# Recognition of a helix and loop surface on FliJ by a minibinder

The site on bacterial flagellar FliJ posed a problem of mixed chemistry. Two helices and the loop between them presented hydrophobic side chains, charged groups and exposed backbone close together. A binder had to cover the nonpolar surface while compensating any polar groups it removed from water.

Target sequence: MKTRYSPLVKLKKSTMDKSERQVQQKNADLNNAKKALESSYNSLDDISQPTSGNINNLLASRSLLSSQRDLIEHNKSWVSYANKQLEAAKLQFKKDMIEFEKFKYLEVQEIKKYQKELKVKETKDLDEIALMTFGKDYK

The starting design was a minibinder of 79 residues that faced the site with two helices.

Starting sequence: MSKREKLEAELKQYEELAEDFRADIKEYEEADAANKALDGTPGAAPPAEPRTVKYAIKLLKNNLKLVEGVIKELEKQLQ

Computed backbone of the complex, before any changes:
Amino acid sequence: MKTRYSPLVKLKKSTMDKSERQVQQKNADLNNAKKALESSYNSLDDISQPTSGNINNLLASRSLLSSQRDLIEHNKSWVSYANKQLEAAKLQFKKDMIEFEKFKYLEVQEIKKYQKELKVKETKDLDEIALMTFGKDYK
Amino acid sequence: MSKREKLEAELKQYEELAEDFRADIKEYEEADAANKALDGTPGAAPPAEPRTVKYAIKLLKNNLKLVEGVIKELEKQLQ
């Protein structure tokens, strides 16, 4: 059954479905950032410790540690950003879901009102038929 | 350049490197202390990854020991 709300309910559902897909995309982006962070932690474990006081080996060790620290901090920032983007997408999806539910409720109430009006009309039609069958004798 | 002048230049390089390692260690020890101060605090993110901080301190302290050993040897040769 279609009501005056049915086109708007369909639009609100489409809007909600779109924002749900954005949540899914932002969650995938967060997972990718977490994988990059984990990879950068694993690369830290690959930095070898010098076994001699050779100055070039000591300088290389310091440089590698500094570079890995910077990469880890970069990936931590990426995870933080992706998490904020995911939370924003979740809030938008929640808003769109509430809008859809509001208009779905109005659609349901309109259907109930129509069904009640139809039942009243059926009762009146049946009463009129009864009057025509039993009251025709005096016409 | 004399043999002594070469040893003195090398000693200066290692002394500068030792100071760099000491500064790096201090930075990481401060991060470790900040992480411990936040331990058990709801919702607070640690300032630095604890495993990375502890590994860096261990590596840098080992490197500093190697540098100090070289400094001692160079000082002995310059006596």

All structures and effects on binding described here came from computational prediction, and none was measured in a laboratory. Each round compared a variant with the working design, the best in the series up to that point.

## 1. D20Y and Y55F

Together, D20Y and Y55F left predicted affinity about the same. Binder Tyr20 still lay against target Arg62 but lacked the aspartate's salt bridge. Binder Phe55 gave up a hydrogen bond to the backbone of target Ile47 and packed against that residue, Leu44 and Leu65. Added packing may have offset the lost polar contacts. Neither mutation was kept.

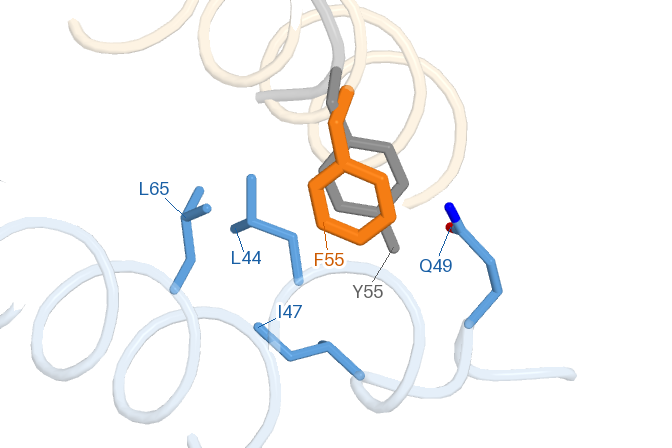
Binder Y55F with target Leu44, Ile47, Gln49 and Leu65, showing the old side chain in gray, the new in orange and target residues in blue. Dashes in these pictures mark polar contacts in a single prediction; the description keeps to bonds found in a majority of the models.

## 2. N63I

N63I brought a predicted loss and was dropped. Binder Asn63 had rested against target Pro50 and Leu58 while hydrogen bonding to Ser61. Isoleucine cannot make that side-chain bond, a plausible cause, although the variant could not be placed reliably on the target.

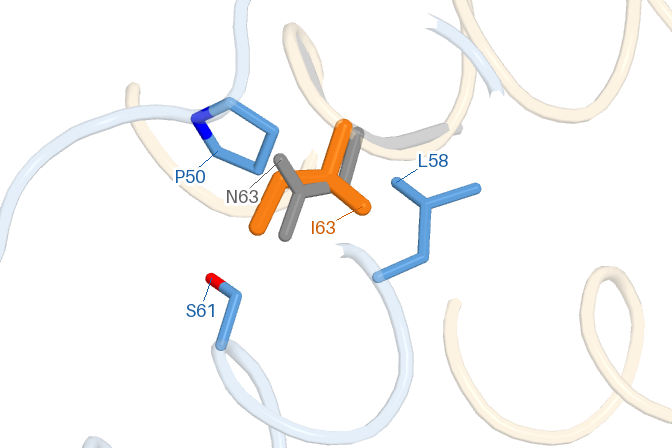
Binder N63I laid onto the earlier design's pose, with target Pro50, Leu58 and Ser61.

## 3. Y14I and K58N

With Y14I and K58N, predicted affinity was lower. Binder Tyr14 had covered target Gly53 and Ile55 and hydrogen bonded to their backbone, whereas binder Lys58 only grazed target Gln49. That made the tyrosine the likelier loss, but the new binding arrangement was uncertain and the effects were not separated. Both mutations were discarded.

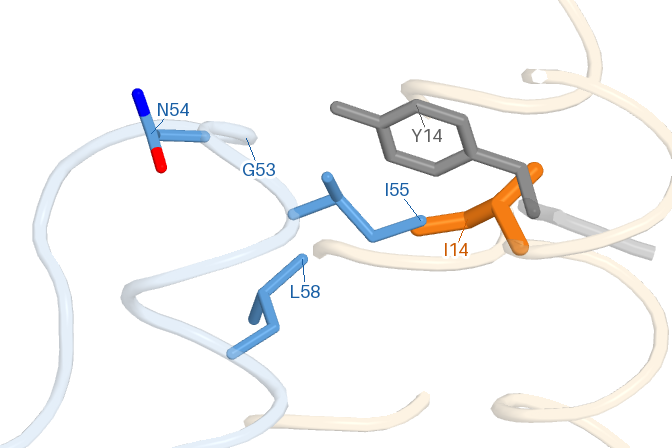
Binder Y14I with target Gly53, Asn54, Ile55 and Leu58.

## 4. Y14R and V67R

Y14R and V67R produced a large predicted loss and were rejected. Besides removing the tyrosine, they replaced binder Val67, which had packed against target Leu58. Two long, charged side chains probably suited this largely nonpolar patch poorly, though no dependable model of the complex emerged.

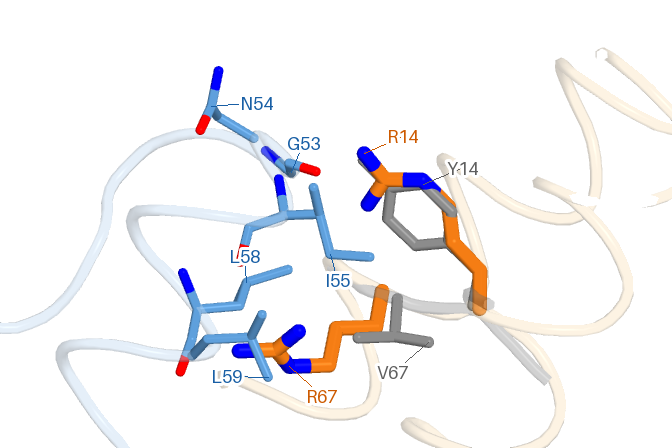
Binder Y14R and V67R laid onto the earlier design's pose, with target Gly53, Asn54, Ile55, Leu58 and Leu59.

## 5. Y14L and R51H

The predicted effect of Y14L with R51H was negative, and the pair was set aside. Binder Arg51 had no consistent target partner at this stage, so suspicion again fell on losing Tyr14. The variant's own contacts could not be assigned with confidence.

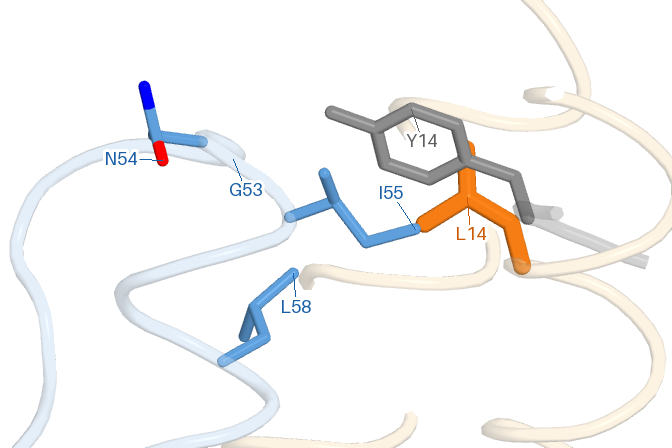
Binder Y14L with target Gly53, Asn54, Ile55 and Leu58.

## 6. Y14L

Y14L alone also lowered predicted affinity, so the starting sequence remained the working design. The variant's placement was unresolved, but this time the loss belonged to binder position 14. Leucine is hydrophobic yet lacks both ring and hydroxyl, which suggested that the end of the target loop favored aromatic packing, hydrogen bonding to its backbone, or both.

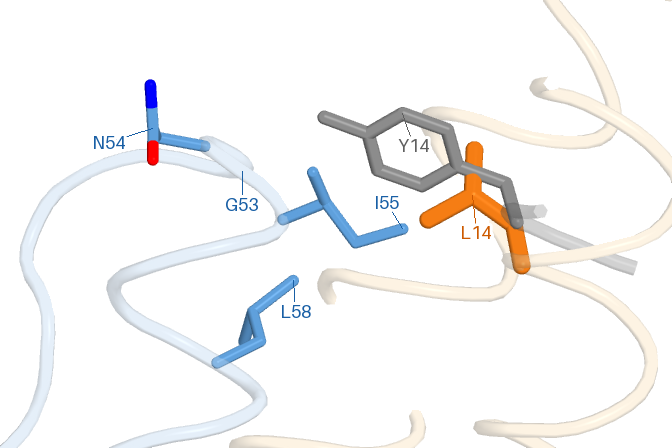
The single binder mutation Y14L beside target Gly53, Asn54, Ile55 and Leu58.

## 7. N62H and V67A

N62H and V67A gave a predicted gain, and both entered the working design. Binder Asn62 had only brushed the target loop, whereas His62 packed against its Gln49 and hydrogen bonded to the backbone of its Pro50. Binder Ala67 largely withdrew from target Leu58, which binder Tyr14 now reached. Some contacts were lost elsewhere, including the hydrogen bond from binder Glu49 to target Tyr41. A closer fit around the loop may have outweighed them, but neither mutation could be credited alone.

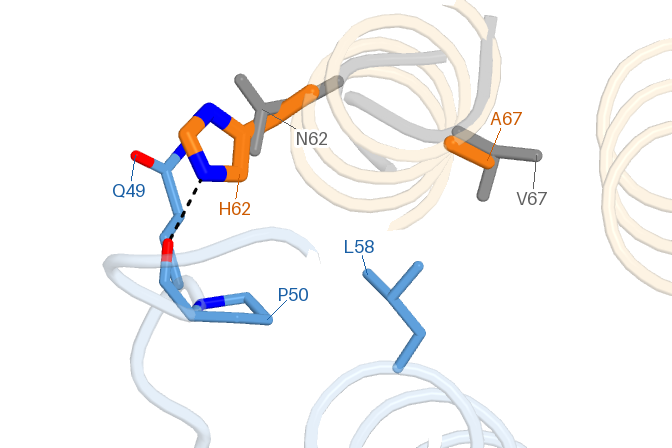
Binder N62H and V67A with target Gln49, Pro50 and Leu58.

## 8. Y28L and Y55S

Predicted affinity was higher with Y28L and Y55S, and both were carried forward. Binder Leu28 packed against target Arg69, which the tyrosine had by then scarcely reached. Binder Ser55 traded the tyrosine's contacts with target Leu44 and Ile47 for a hydrogen bond to Asp45. Binder Leu59 also regained target Leu65, while binder Glu27 lost its salt bridge to target Arg69. The smaller side chains may together have let the helices settle more snugly.

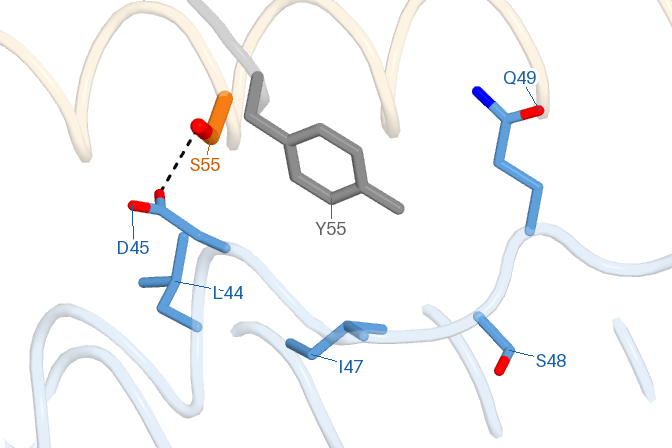
Binder Y55S with target Leu44, Asp45, Ile47, Ser48 and Gln49.

## 9. T52E

The predicted effect of T52E was roughly neutral, so threonine stayed. Binder Glu52 preserved the packing against target Tyr41, Leu44 and Ile72 and added salt bridges to Arg69 and Lys76. It also approached target Glu73, and that repulsion, with the cost of stripping water from a carboxylate, may have cancelled the benefit.

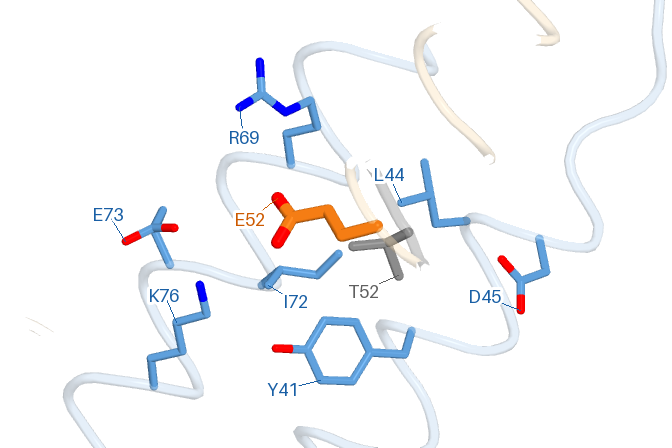
Binder T52E with target Tyr41, Leu44, Arg69, Ile72, Glu73 and Lys76.

## 10. D24V and T52Y

D24V with T52Y made predicted affinity much lower, and neither was retained. Binder Val24 touched target Arg69 in place of the aspartate's salt bridge to Arg62. Binder Tyr52 lay against target Tyr41 and Asn42, leaving Leu44 and Ile72, and binder Leu28 and Ser55 lost their partners. The missing charge, the added bulk or both may have disturbed the fit.

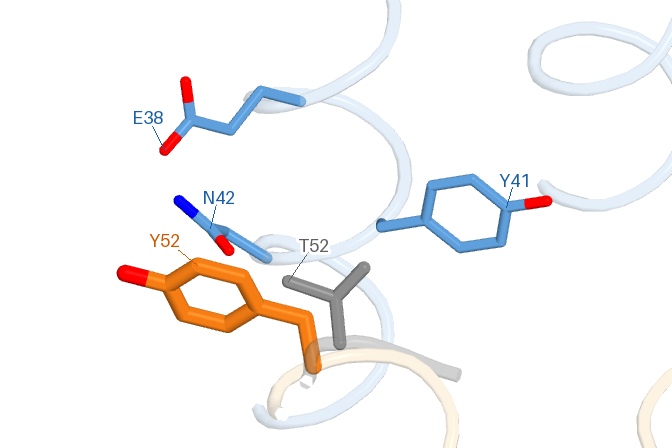
Binder T52Y with target Glu38, Tyr41 and Asn42, the old binder laid onto the new pose.

## 11. F21Y and A67L

A large predicted loss followed F21Y and A67L, which were not kept. Binder Phe21 had packed against target Leu58, whereas Tyr21 hydrogen bonded to its backbone. Binder Leu67 now pressed on the same leucine, and binder Tyr14 lost contact with it. Crowding or the cost of burying a hydroxyl could have outweighed the new bond.

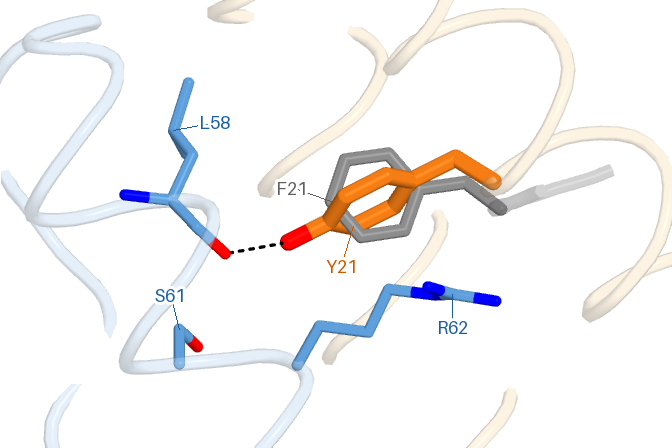
Binder F21Y with target Leu58, Ser61 and Arg62.

## 12. Y14T and L59E

Y14T and L59E had a strongly negative predicted effect and were discarded. Binder Leu59 had nestled against target Ile47, Gln49 and Leu65, a mostly nonpolar setting likely to penalize a carboxylate. The variant had no trustworthy bound structure, and the removal of binder Tyr14 obscured how much position 59 contributed.

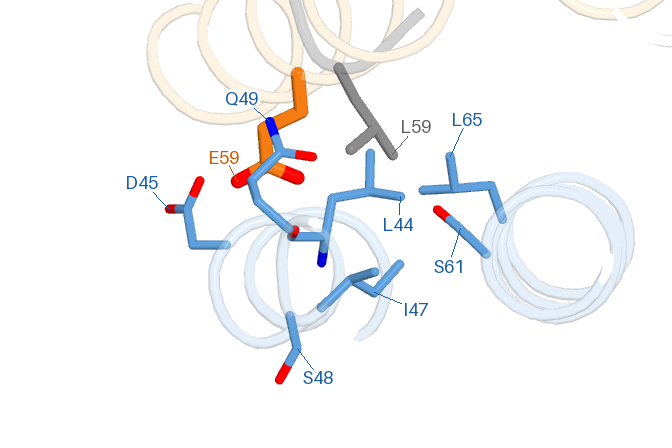
Binder L59E with target residues including Ile47, Gln49, Ser61 and Leu65.

## 13. R51K and H62N

Predicted affinity was lower with R51K and H62N, leaving the working design unchanged. Binder Arg51 had come to pair with target Glu38 and rest on Tyr41, whereas Lys51 merely skimmed target Asp45. Binder Asn62 kept contact with target Gln49 but lacked histidine's bond to the Pro50 backbone. Either loss might have been responsible.

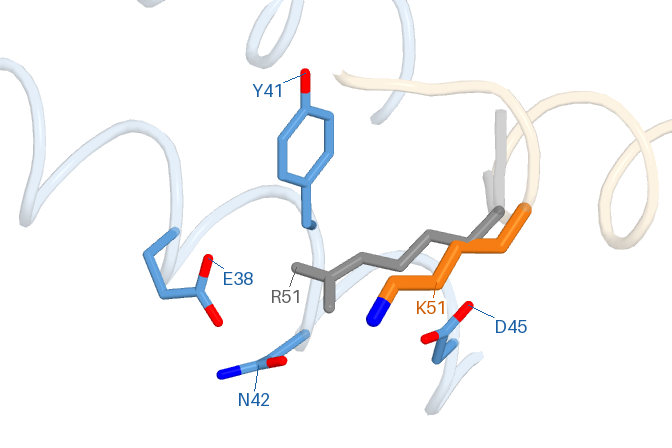
Binder R51K with target Glu38, Tyr41, Asn42 and Asp45.

## 14. D20Q and S55G

D20Q and S55G led to a predicted loss and were dropped. Binder Gln20 replaced the salt bridge to target Arg62 with a hydrogen bond, and binder Gly55 lost contact with target Asp45. Since an uncharged residue 20 had been tolerated in round 1, glycine, which also tends to destabilize helices, seemed the likelier cause.

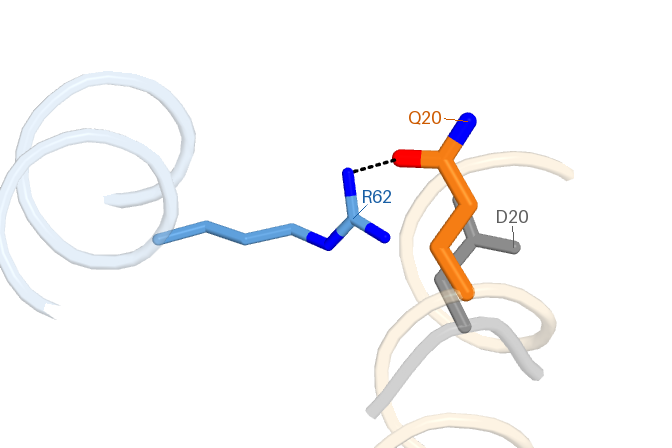
Binder D20Q with target Arg62.

## 15. P50V

The predicted effect of P50V was positive, and it joined the working design. Neither proline nor valine at binder position 50 made lasting contact with the target, so direct contacts did not explain the result. Nearby, however, binder Ala48 gained packing against target Tyr41, and binder Glu49 gained a hydrogen bond to that tyrosine and a salt bridge to target Lys76. Releasing proline's backbone constraint may have repositioned these neighbors.

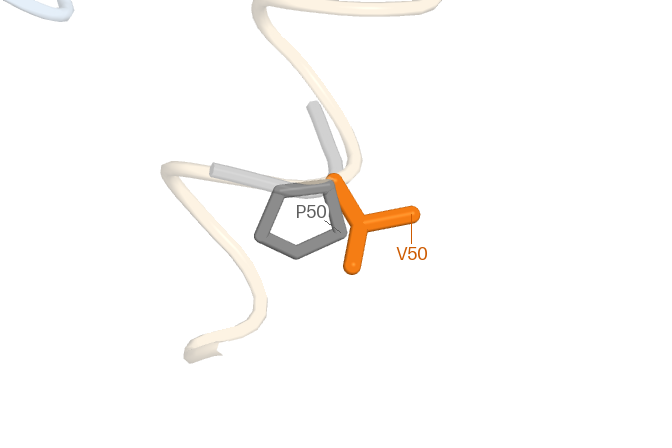
Binder P50V, with no target residue close enough to be drawn.

## 16. E49M

E49M caused a large predicted loss and was rejected. Binder Met49 still lay against target Tyr41 but lacked glutamate's hydrogen bond to it and the salt bridge to target Lys76. Those interactions apparently mattered more than relief from the like charge of target Glu73.

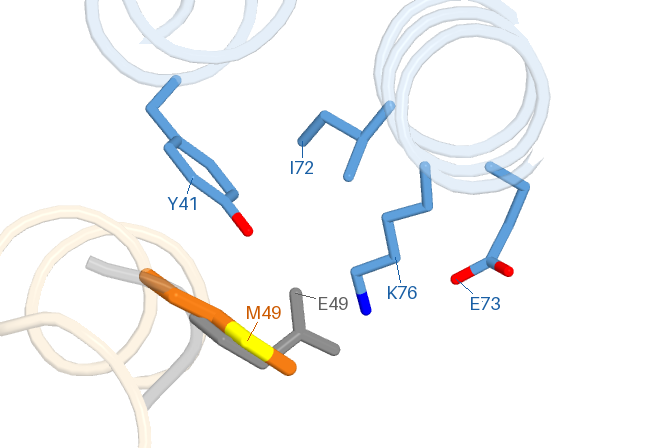
Binder E49M with target Tyr41, Ile72, Glu73 and Lys76.

## 17. E49W

With E49W, predicted affinity was again much lower, and glutamate stayed. Binder Trp49 packed against target Tyr41 without either polar interaction, and a restored salt bridge from binder Glu27 to target Arg69 did not compensate. Similar results from a flexible chain and a rigid ring pointed to a need for the carboxylate.

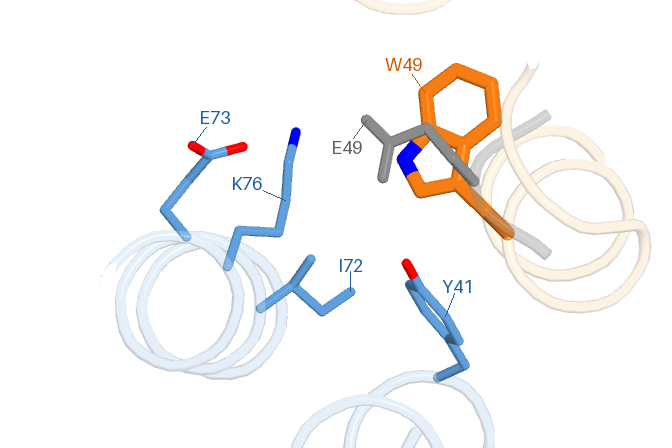
Binder E49W with target Tyr41, Ile72, Glu73 and Lys76.

## 18. D24K and L28Q

The predicted effect of D24K with L28Q was strongly negative, and neither was adopted. Binder Lys24 lost the aspartate's salt bridge to target Arg62 and found no stable partner, while binder Gln28 hardly reached target Arg69, where leucine had packed. A positive charge probably suited these arginines poorly, although its effect was not isolated.

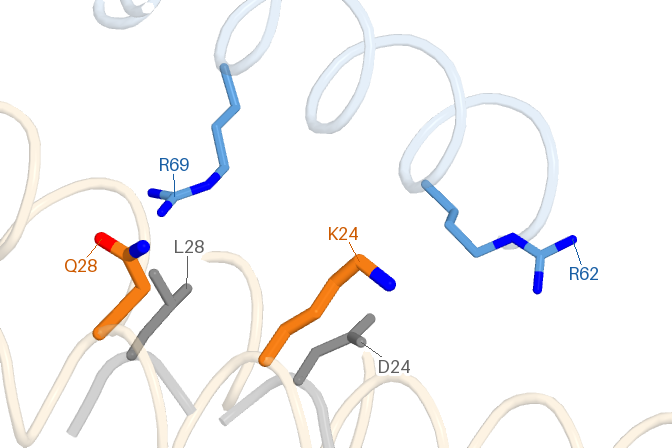
Binder L28Q and D24K with target Arg62 and Arg69.

## What the predictions favored

The best design overall emerged from round 15 and carried Y28L, P50V, Y55S, N62H and V67A. Its predicted affinity was much higher than that of the start, and its interface was modelled with confidence.

Final sequence: MSKREKLEAELKQYEELAEDFRADIKELEEADAANKALDGTPGAAPPAEVRTVKSAIKLLKHNLKLAEGVIKELEKQLQ

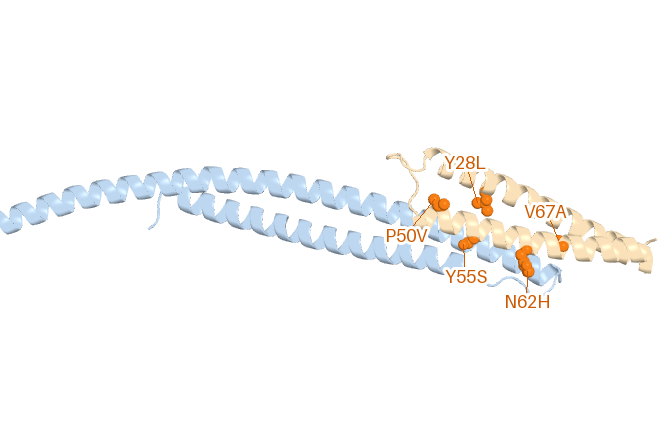
The whole final complex, with the target in pale blue, the binder in pale orange and side chains that differ from the start as orange spheres.

Around the target loop, the predictions favored side chains that both packed and hydrogen bonded: binder Tyr14 at the backbone of target Gly53 and Ile55, binder Asn63 at target Pro50 and Ser61, and probably binder His62 at target Gln49 and Pro50. Beside them, hydrophobic binder residues Leu17, Phe21, Leu59, Leu60 and Leu66 covered target Leu58, Leu59 and Leu65.

The charged surfaces favored binder Glu49 at target Tyr41 and Lys76, with valine preferred to proline at binder position 50. Paired mutations gave less certain support for binder Asp24 opposite target Arg62, binder Leu28 against target Arg69, and binder Arg51 and Ser55 near target Asp45.

The predictions argued most directly against replacing binder Tyr14, Glu49 or Asn63 with residues that offered only hydrophobic packing. More tentatively, they disfavored bulk at binder position 67, tyrosine at 21 or 52, glycine at 55, a negative charge at 59 and a positive charge at 24.